# Designing a minibinder against a 2'-5' RNA ligase family protein

An exposed strand edge poses a particular chemical problem. Its backbone offers hydrogen bonds, but water already satisfies them, so a partner must also fit the surrounding side chains, covering nonpolar surface without stranding a charge. Here the edge belongs to a 2'-5' RNA ligase family protein from an unclassified Dermacoccus, and the partner is a 63-residue minibinder. All the structures and outcomes that follow are computed, and none has been measured.

Target sequence: MNDIMIELGARRRGGESDVECAQESLRFAGLTADGVESSSPMTRAPRVVLATAESMPEGAAQLARDIVGAMLPARLDVCGILALGDGPEVSLAYPVEPDPELAEAVGRLRAAVPGLRRAVWLPHVTVAHQVPRRKVPEAMAELGGIPGSFFATQLRYVDTRAHEAQSLVGVSSSVL

Starting binder: MSIKIEKDEDGNLWLTIKLKTKDGESYVASMMLPGGSEKKYEKEKAKIEKFIKSNPSLAKKLE

Computed backbone of the complex, before any changes:
């Protein structure tokens, strides 16, 4: 599986620490399984996945660099809490709203990728996996509230089959 | 396609999005707006509906 994604910045305004604190709070309360993302070198920072496919066409990484990378750093407004899945356990995420220019750029990127997973892009930052659906209200209470905005500062390409992660664009955190 | 405001067993409001494409892909996502009134949920639902309608290539893929 190949993913093109943007990662949150490490400074307070970027949102990485807010997401990590939320993950820790839910783990400490026993409301989620152990955090796989926090231990993976391929996906170690909170992120928004832009496109997922079995394979990417030649030039997809360059296109992402050209049209999405130009938008970084990008502000992402948090608009609630998202539960993904229809089973007894769900993933919890912060849904985010990109500005119209970024949304259009991602739309162009996605249109260039045949065989996309998830035809509708619902941008989000995952906080927890395997949360029992009946415990979602308790998890919401544990979080207390939602962050206002995140800033994405890095564009990455992840090839899970090849076990590779590549930074396509990085932006200095001092700009945030 | 279905975008609905629903209540769970405990009375919490959810915005539930169910989509199915002509290619057979389907997914379900639910969104909770902390402290959100029904008016806020209706506003968010309208934004998603507007986004889909304003994107003809996306609308063409949906059942």
């Amino acid at each position: 599986m190949n993913d093109i994604m943007i990662e949150l910045g490490a400074r307070r305004r970027g949102g990485e620490s807010d997401v990590e604190c939320a993950q820790e709070s839910l783990r400490f309360a026993g409301l989620t399984a152990d955090g796989v993302e926090s231990s993976s070198p391929m996906t170690r920072a909170p992120r928004v996945v832009l496109a997922t496919a079995e394979s990417m066409p030649e030039g997809a990484a360059q296109l992402a660099r050209d049209i999405v990378g130009a938008m970084l750093p990008a502000r992402l407004d948090v608009c609630g809490i998202l539960a993904l899945g229809d089973g007894p356990e769900v993933s919890l995420a912060y849904p985010v709203e990109p500005d119209p220019e970024l949304a259009e750029a991602v739309g162009r990127l996605r249109a260039a990728v045949p065989g996309l997973r998830r035809a509708v892009w619902l941008p989000h930052v995952t906080v927890a996996h395997q949360v029992p659906r009946r415990k979602v209200p308790e998890a919401m209470a544990e979080l207390g509230g939602i962050p206002g905005s995140f800033f994405a500062t890095q564009l990455r390409y992840v090839d899970t089959r090849a076990h590779e992660a590549q930074s396509l664009v990085g932006v200095s955190s001092s700009v945030l | 396609m279905s975008i609905k405001i629903e209540k769970d067993e405990d009375g919490n409001l959810w915005l539930t999005i169910k989509l199915k494409t002509k290619d057979g892909e389907s997914y379900v996502a639910s969104m909770m707006l902390p402290g959100g009134s029904e008016k806020k949920y209706e506003k968010e639902k309208a934004k998603i509906e507007k986004f889909i309608k304003s994107n003809p290539s996306l609308a063409k893929k949906l059942e």

In the starting model, the binder's third strand pairs with the target, S30 and M32 making backbone hydrogen bonds to target A83 and I81, respectively. Binder M31 rests on target L82 and P95, binder L19 and L58 meet target V120, and binder K47 forms a salt bridge with target E97. Each candidate is made from and compared with the current lead, which is initially this design.

## L62I

This substitution in the binder's second helix is predicted to be neutral. L62 only grazes target V120, so there may be little to lose. The isoleucine variant cannot be placed reliably, which leaves its contacts unknown, and it is not kept.

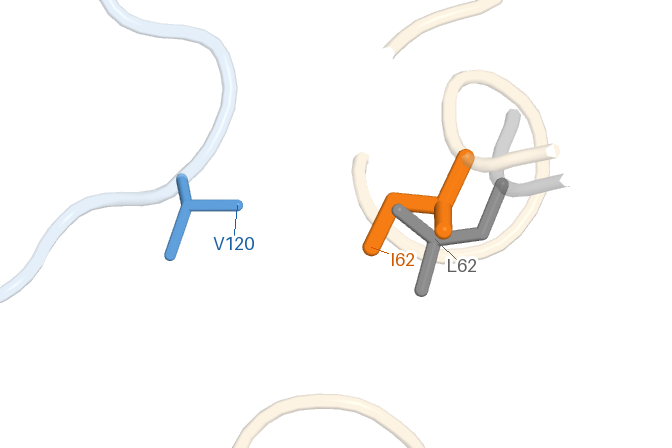
L62I beside target V120, with the old side chain in gray, the new one in orange and the target in blue. Dashes in these pictures mark polar contacts in a single prediction; only those that persist from model to model count as bonds in the text.

## Y27H + A29E + L58V

Together these rank about level with the current lead, which stays. On the third strand, Y27 and A29 have only glancing contacts. H27 instead packs against target R117 and R118 and hydrogen-bonds to the R117 backbone, while E29 meets target L84, bonds to the G85 backbone and forms a salt bridge with R118. In the second helix, the shorter V58 loosens the contact with target V120.

The binder also shifts: its S30 trades target A83 for G85 as a backbone partner, and its W14 moves from target V136 to R133. The gains may simply offset the losses.

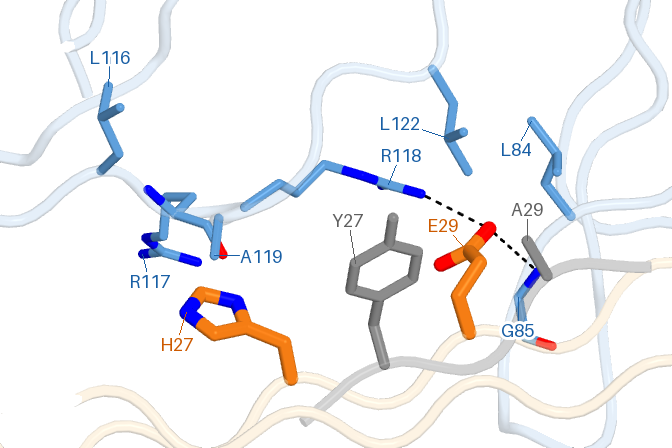
Y27H + A29E near target L84, G85, R117 and R118.

## A29W

The predicted effect is neutral. Alanine at this third-strand position hardly reaches the target, whereas tryptophan lies against target L82, L84, V120 and L122. Binder Y27 gains a hydrogen bond to the target A119 backbone, but binder M31 leaves target P95. Covering more nonpolar surface evidently does not guarantee a gain, and alanine stays.

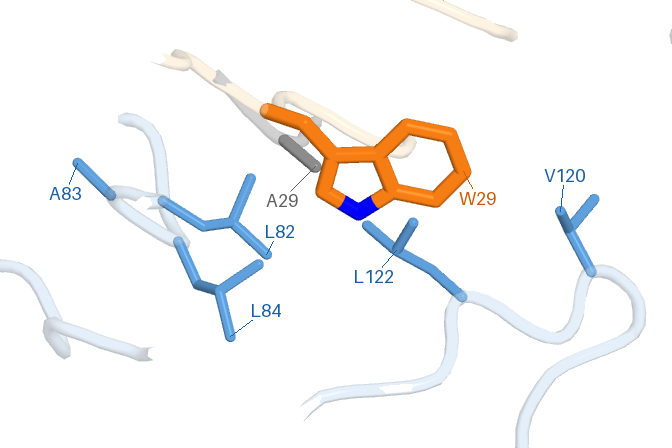
A29W among target L82, A83, L84, V120 and L122.

## N12M

Methionine leaves the ranking essentially unchanged and is not adopted. N12, on the binder's second strand, only brushes target P137. The variant's placement is too uncertain to say whether a nonpolar side chain makes more of that proline.

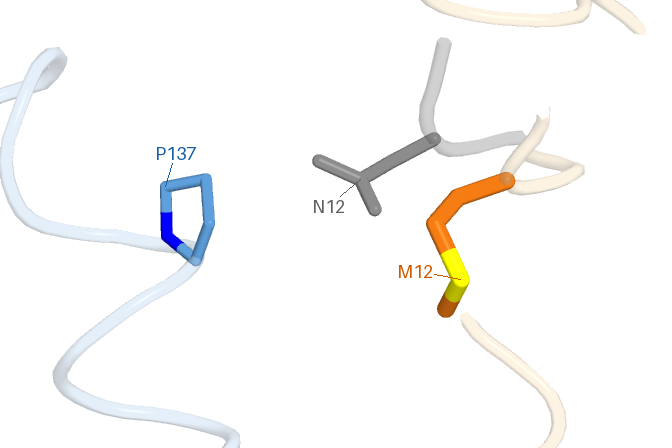
N12M next to target P137.

## S26T

This candidate is computed to be neutral. Threonine adds a methyl group and generally suits strands, but neither residue holds a lasting target contact from this third-strand position. The current lead stands.

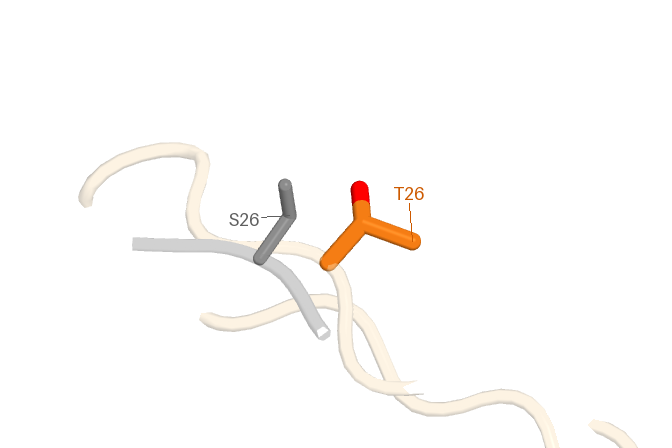
S26T, with no target residue close enough to be drawn.

## N12Y

Tyrosine ranks about the same as asparagine and is set aside. The light touch on target P137 gives way to no persistent contact. Taken with N12M, this suggests that binder position 12 contributes little to the interface.

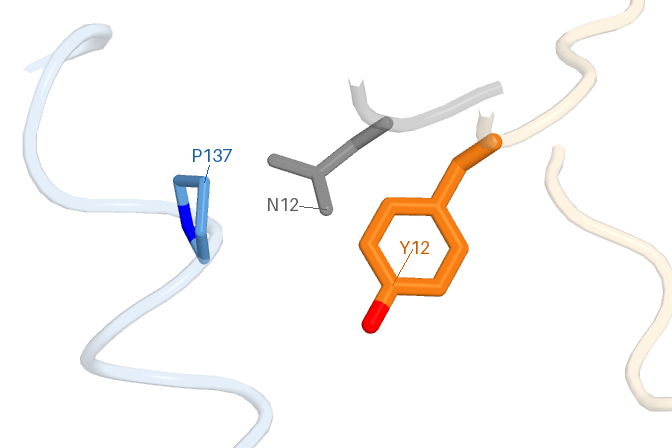
N12Y near target P137.

## P34D

The substitution is predicted to be deleterious. P34, in the loop after the binder's third strand, nestles against target G80, I81, M140 and I146, while the aspartate variant has no dependable pose. A charge is probably ill suited to this nonpolar patch, and losing proline's rigidity may add to the cost. Proline stays.

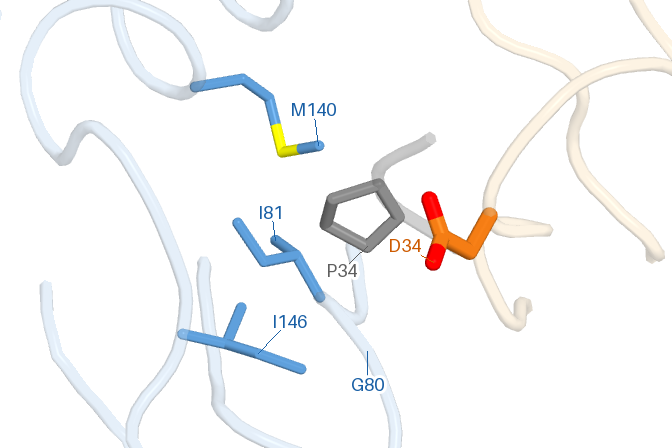
P34D laid onto the earlier design's pose, with target G80, I81, M140 and I146.

## M31W + E44I + L62Y

This combination ranks lower and is dropped. In the current lead, third-strand M31 sits on target L82 and P95, while the helical residues E44 and L62 merely skim target C79 and V120, respectively. No reliable arrangement emerges for the variant. Tryptophan might crowd the paired strands, but its effect cannot be separated from those of the other substitutions.

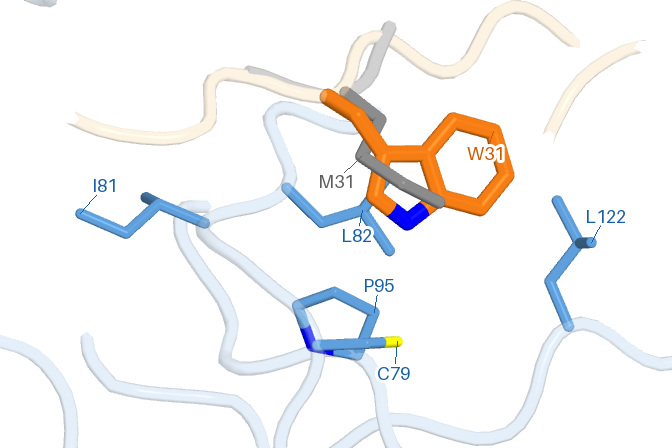
M31W with target C79, I81, L82, P95 and L122.

## L33N

Asparagine here is computed to be unfavorable. L33, in the loop just past the binder's pairing strand, makes only slight contact with target C79 and G80, yet the variant cannot be positioned with confidence. Such slight contacts do not explain the loss, and leucine is retained.

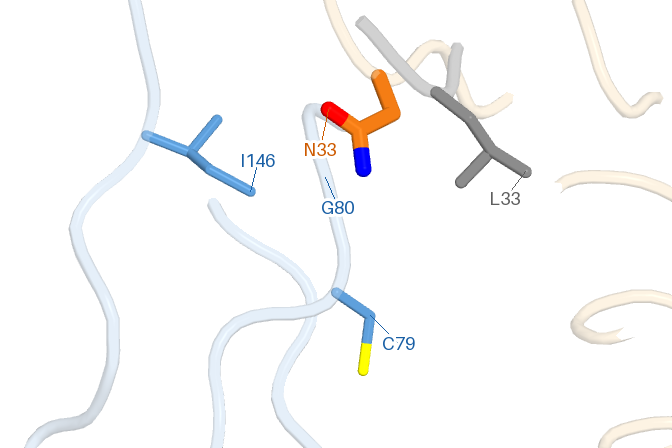
L33N near target C79, G80 and I146.

## L33F

Phenylalanine also ranks lower, again without a trustworthy pose, and is discarded. Since both a polar amide and a nonpolar ring fare worse, hydrophobicity alone seems insufficient. Leucine's shape may support the binder loop as it passes target C79 and G80.

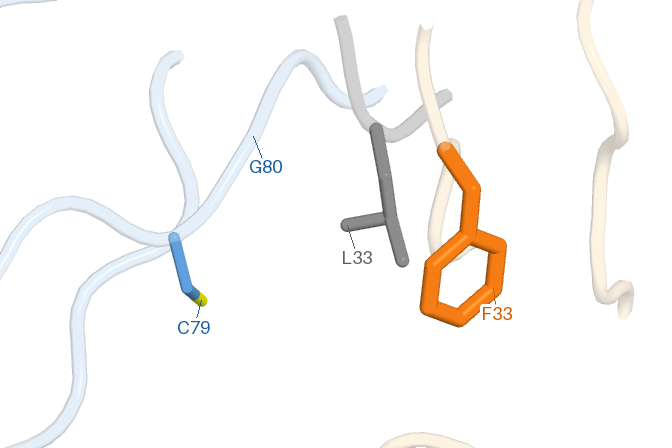
L33F laid onto the earlier design's pose, beside target C79 and G80.

## T21R + E25Q + L33Y

The set is predicted to be deleterious, so the current lead remains. All the original contacts are light: second-strand T21 with target A119, third-strand E25 with target R118 and A119, and L33 with target C79 and G80. The new contacts are unresolved. The result fits a preference for leucine at binder position 33, though either change in charge could also contribute.

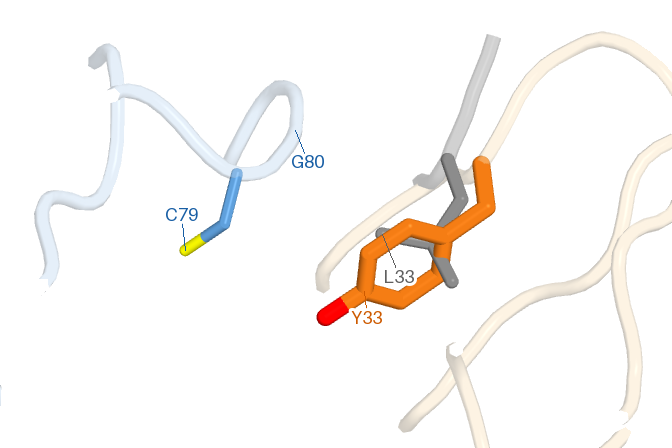
L33Y beside target C79 and G80.

## M32L

Leucine is predicted to be neutral and is not carried forward. It preserves the third strand's backbone hydrogen bond to target I81 but gives up methionine's packing against target M140. At this position, the backbone pairing appears to matter more than that side-chain contact.

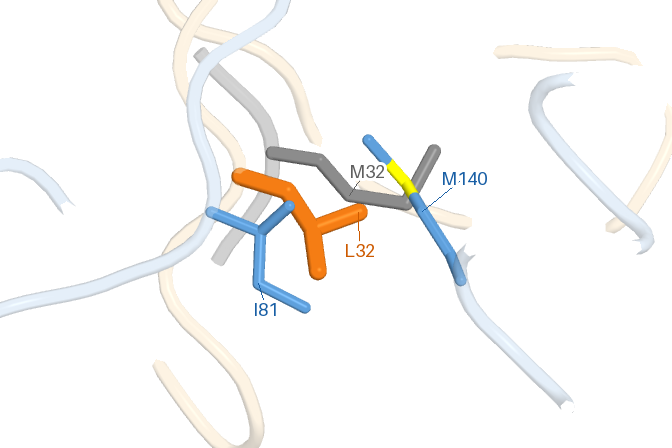
M32L with target I81 and M140.

## N55D

This candidate ranks higher. N55, in the loop between the binder's helices, has no stable partner on the target, whereas D55 forms a salt bridge with target R110. Binder F51 also gains packing against target W121.

Aspartate is nearly the same shape as asparagine, so charge is the likely cause, perhaps by anchoring this end of the binder. The N55D design becomes the current lead.

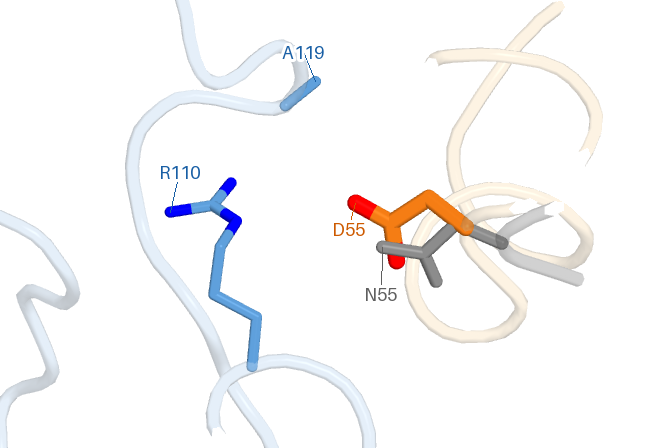
N55D with target R110 and A119, the old binder laid onto the new pose.

## L19R + S57A + L58F

These substitutions are computed to be strongly unfavorable. In the current lead, second-strand L19 lies against target V120. In the second helix, L58 meets target A119 and S57 grazes target R110 and L116. The variant has no reliable placement and is dropped. Arginine against a nonpolar valine is a plausible liability, but the bulkier F58 or the lost serine hydroxyl could matter too.

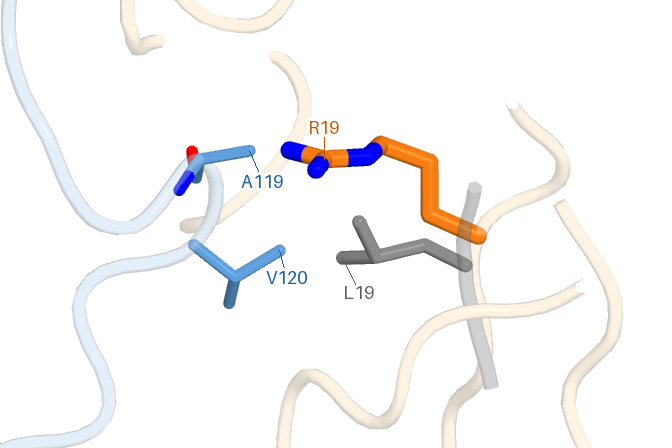
L19R laid onto the earlier design's pose, near target A119 and V120.

## V28H

Histidine is predicted to be highly beneficial. Like valine at this third-strand position, it pairs through its backbone with target G85 and rests against target G85 and D86. Elsewhere, binder E25 gains packing with target A119, and binder W14 loses it with target M140.

Such similar contacts do not account for so large a gain. A polar ring may suit the surroundings of acidic target D86 better than valine does, but that is an inference. V28H joins N55D in the current lead.

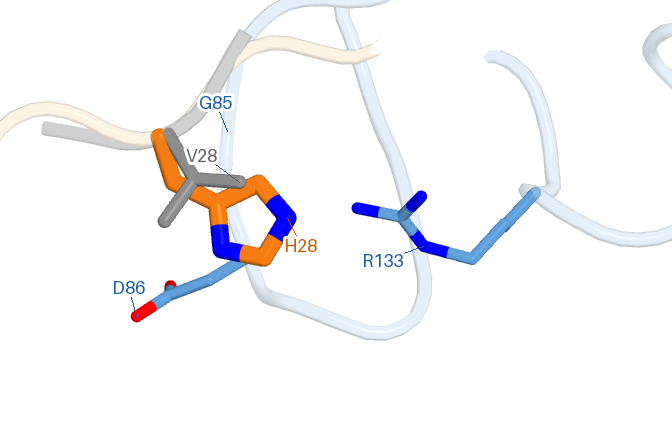
V28H with target G85, D86 and R133.

## I48Q

The candidate ranks lower and is not kept. I48, in the binder's first helix, just reaches target L122, and glutamine lightly touches both that residue and target C79. Farther away, binder E25 loses its hydrogen bond to the target R118 backbone and its packing with target A119, although binder W14 regains target M140. A polar residue here may disturb how the helix supports the strands.

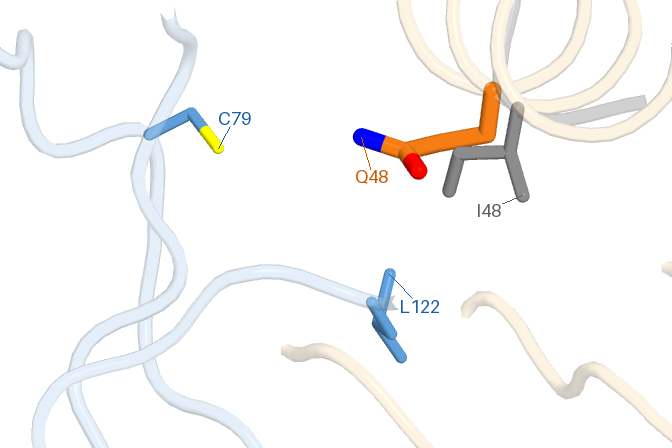
I48Q near target C79 and L122.

## K47D

Reversing this charge is predicted to be severely deleterious. K47 reaches from the first helix to form a salt bridge with target E97, while aspartate finds no lasting contact. Binder E44 also ends up close to target E97, like charge beside like. Added packing of binder P34 against target G80 and I146 does not compensate. Attraction has probably turned into repulsion, and lysine stays.

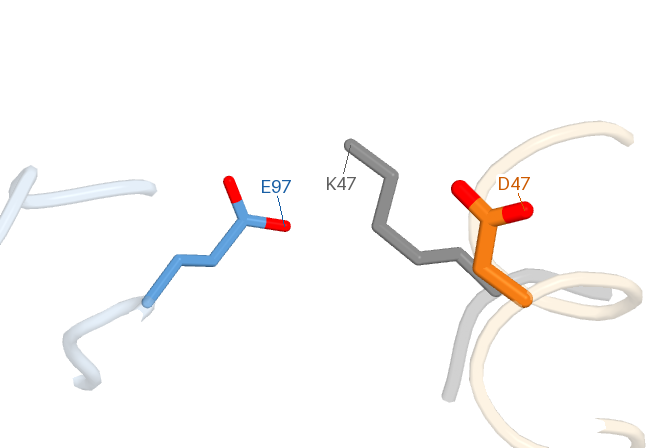
K47D and target E97.

## L19I + Y27F + I48V

The combination is computed to be favorable. On the second strand, I19 keeps leucine's contact with target V120. On the third, Y27 packs against target V120, while F27, lacking the hydroxyl, covers target L84 and L122 as well. In the first helix, V48 remains at the fringe of target L122.

Binder W14 and A29 gain packing with target M140 and L82, respectively, and binder I52 loses target V120. The broader reach of F27 is an appealing explanation, but no candidate isolates it. All three substitutions enter the current lead.

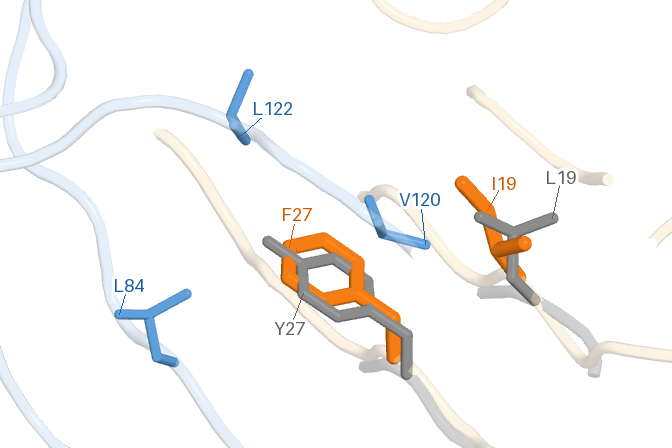
Y27F + L19I with target L84, V120 and L122.

## L15I

This candidate ranks far lower and is rejected. Neither residue holds a steady target contact from this second-strand position, yet binder E25 and H28 lose hydrogen bonds to the backbones of target R118 and G85, and binder D55 loses its salt bridge with target R110. Binder W14 gains contact with target P137. Moving the side-chain branch nearer the backbone may alter the binder's internal packing enough to displace distant contacts.

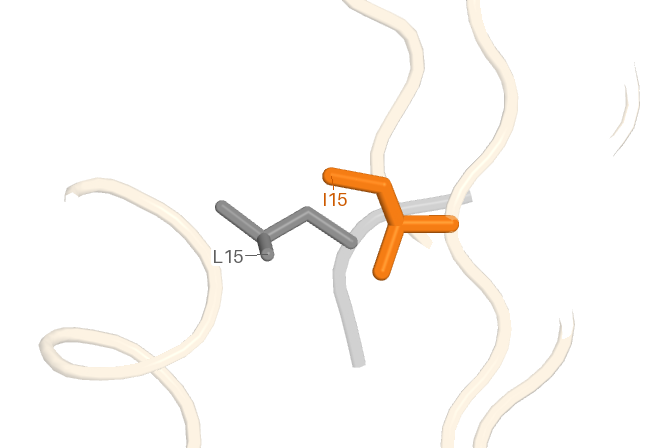
L15I, with no target residue near enough to be drawn.

## The final design and what this target wants

The best design overall carries L19I + Y27F + V28H + I48V + N55D. It ranks far higher than the start, and its interface is predicted with confidence.

Final binder: MSIKIEKDEDGNLWLTIKIKTKDGESFHASMMLPGGSEKKYEKEKAKVEKFIKSDPSLAKKLE

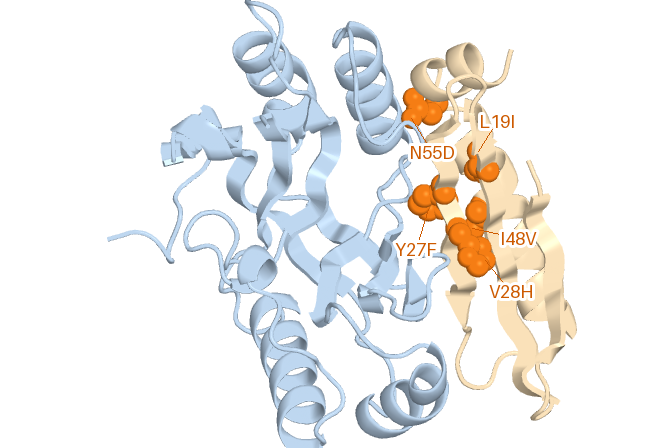
The whole final complex, with the target in pale blue, the binder in pale orange and side chains that differ from the start as orange spheres.

The predictions favor a binder strand that pairs with the target's edge, joining binder positions 28, 30 and 32 to the backbones of target G85, A83 and I81. Histidine is strongly preferred to valine at 28, while 32 accepts methionine or leucine.

Around this strand they favor nonpolar side chains that fit their partners: binder F27 on target L84, V120 and L122, binder I19 and L58 at target V120, and binder M31 on target L82 and P95. Aromatic rings extend the interface, with binder W14 on target V136 and M140, and binder F51 against target P98, A103, W121 and P123.

The favored charges are complementary, positive at binder 47 for target E97 and negative at binder 55 for target R110. Binder E25, S57 and K61 add hydrogen bonds to the target backbone in the final model, though none is tested alone.

The predictions argue against aspartate at binder 34 or 47, glutamine at 48 and, less certainly, arginine at 19 or tryptophan at 31. They also favor keeping leucine at binder 15 and 33, where residues with little or no target contact may hold the rest of the interface in place.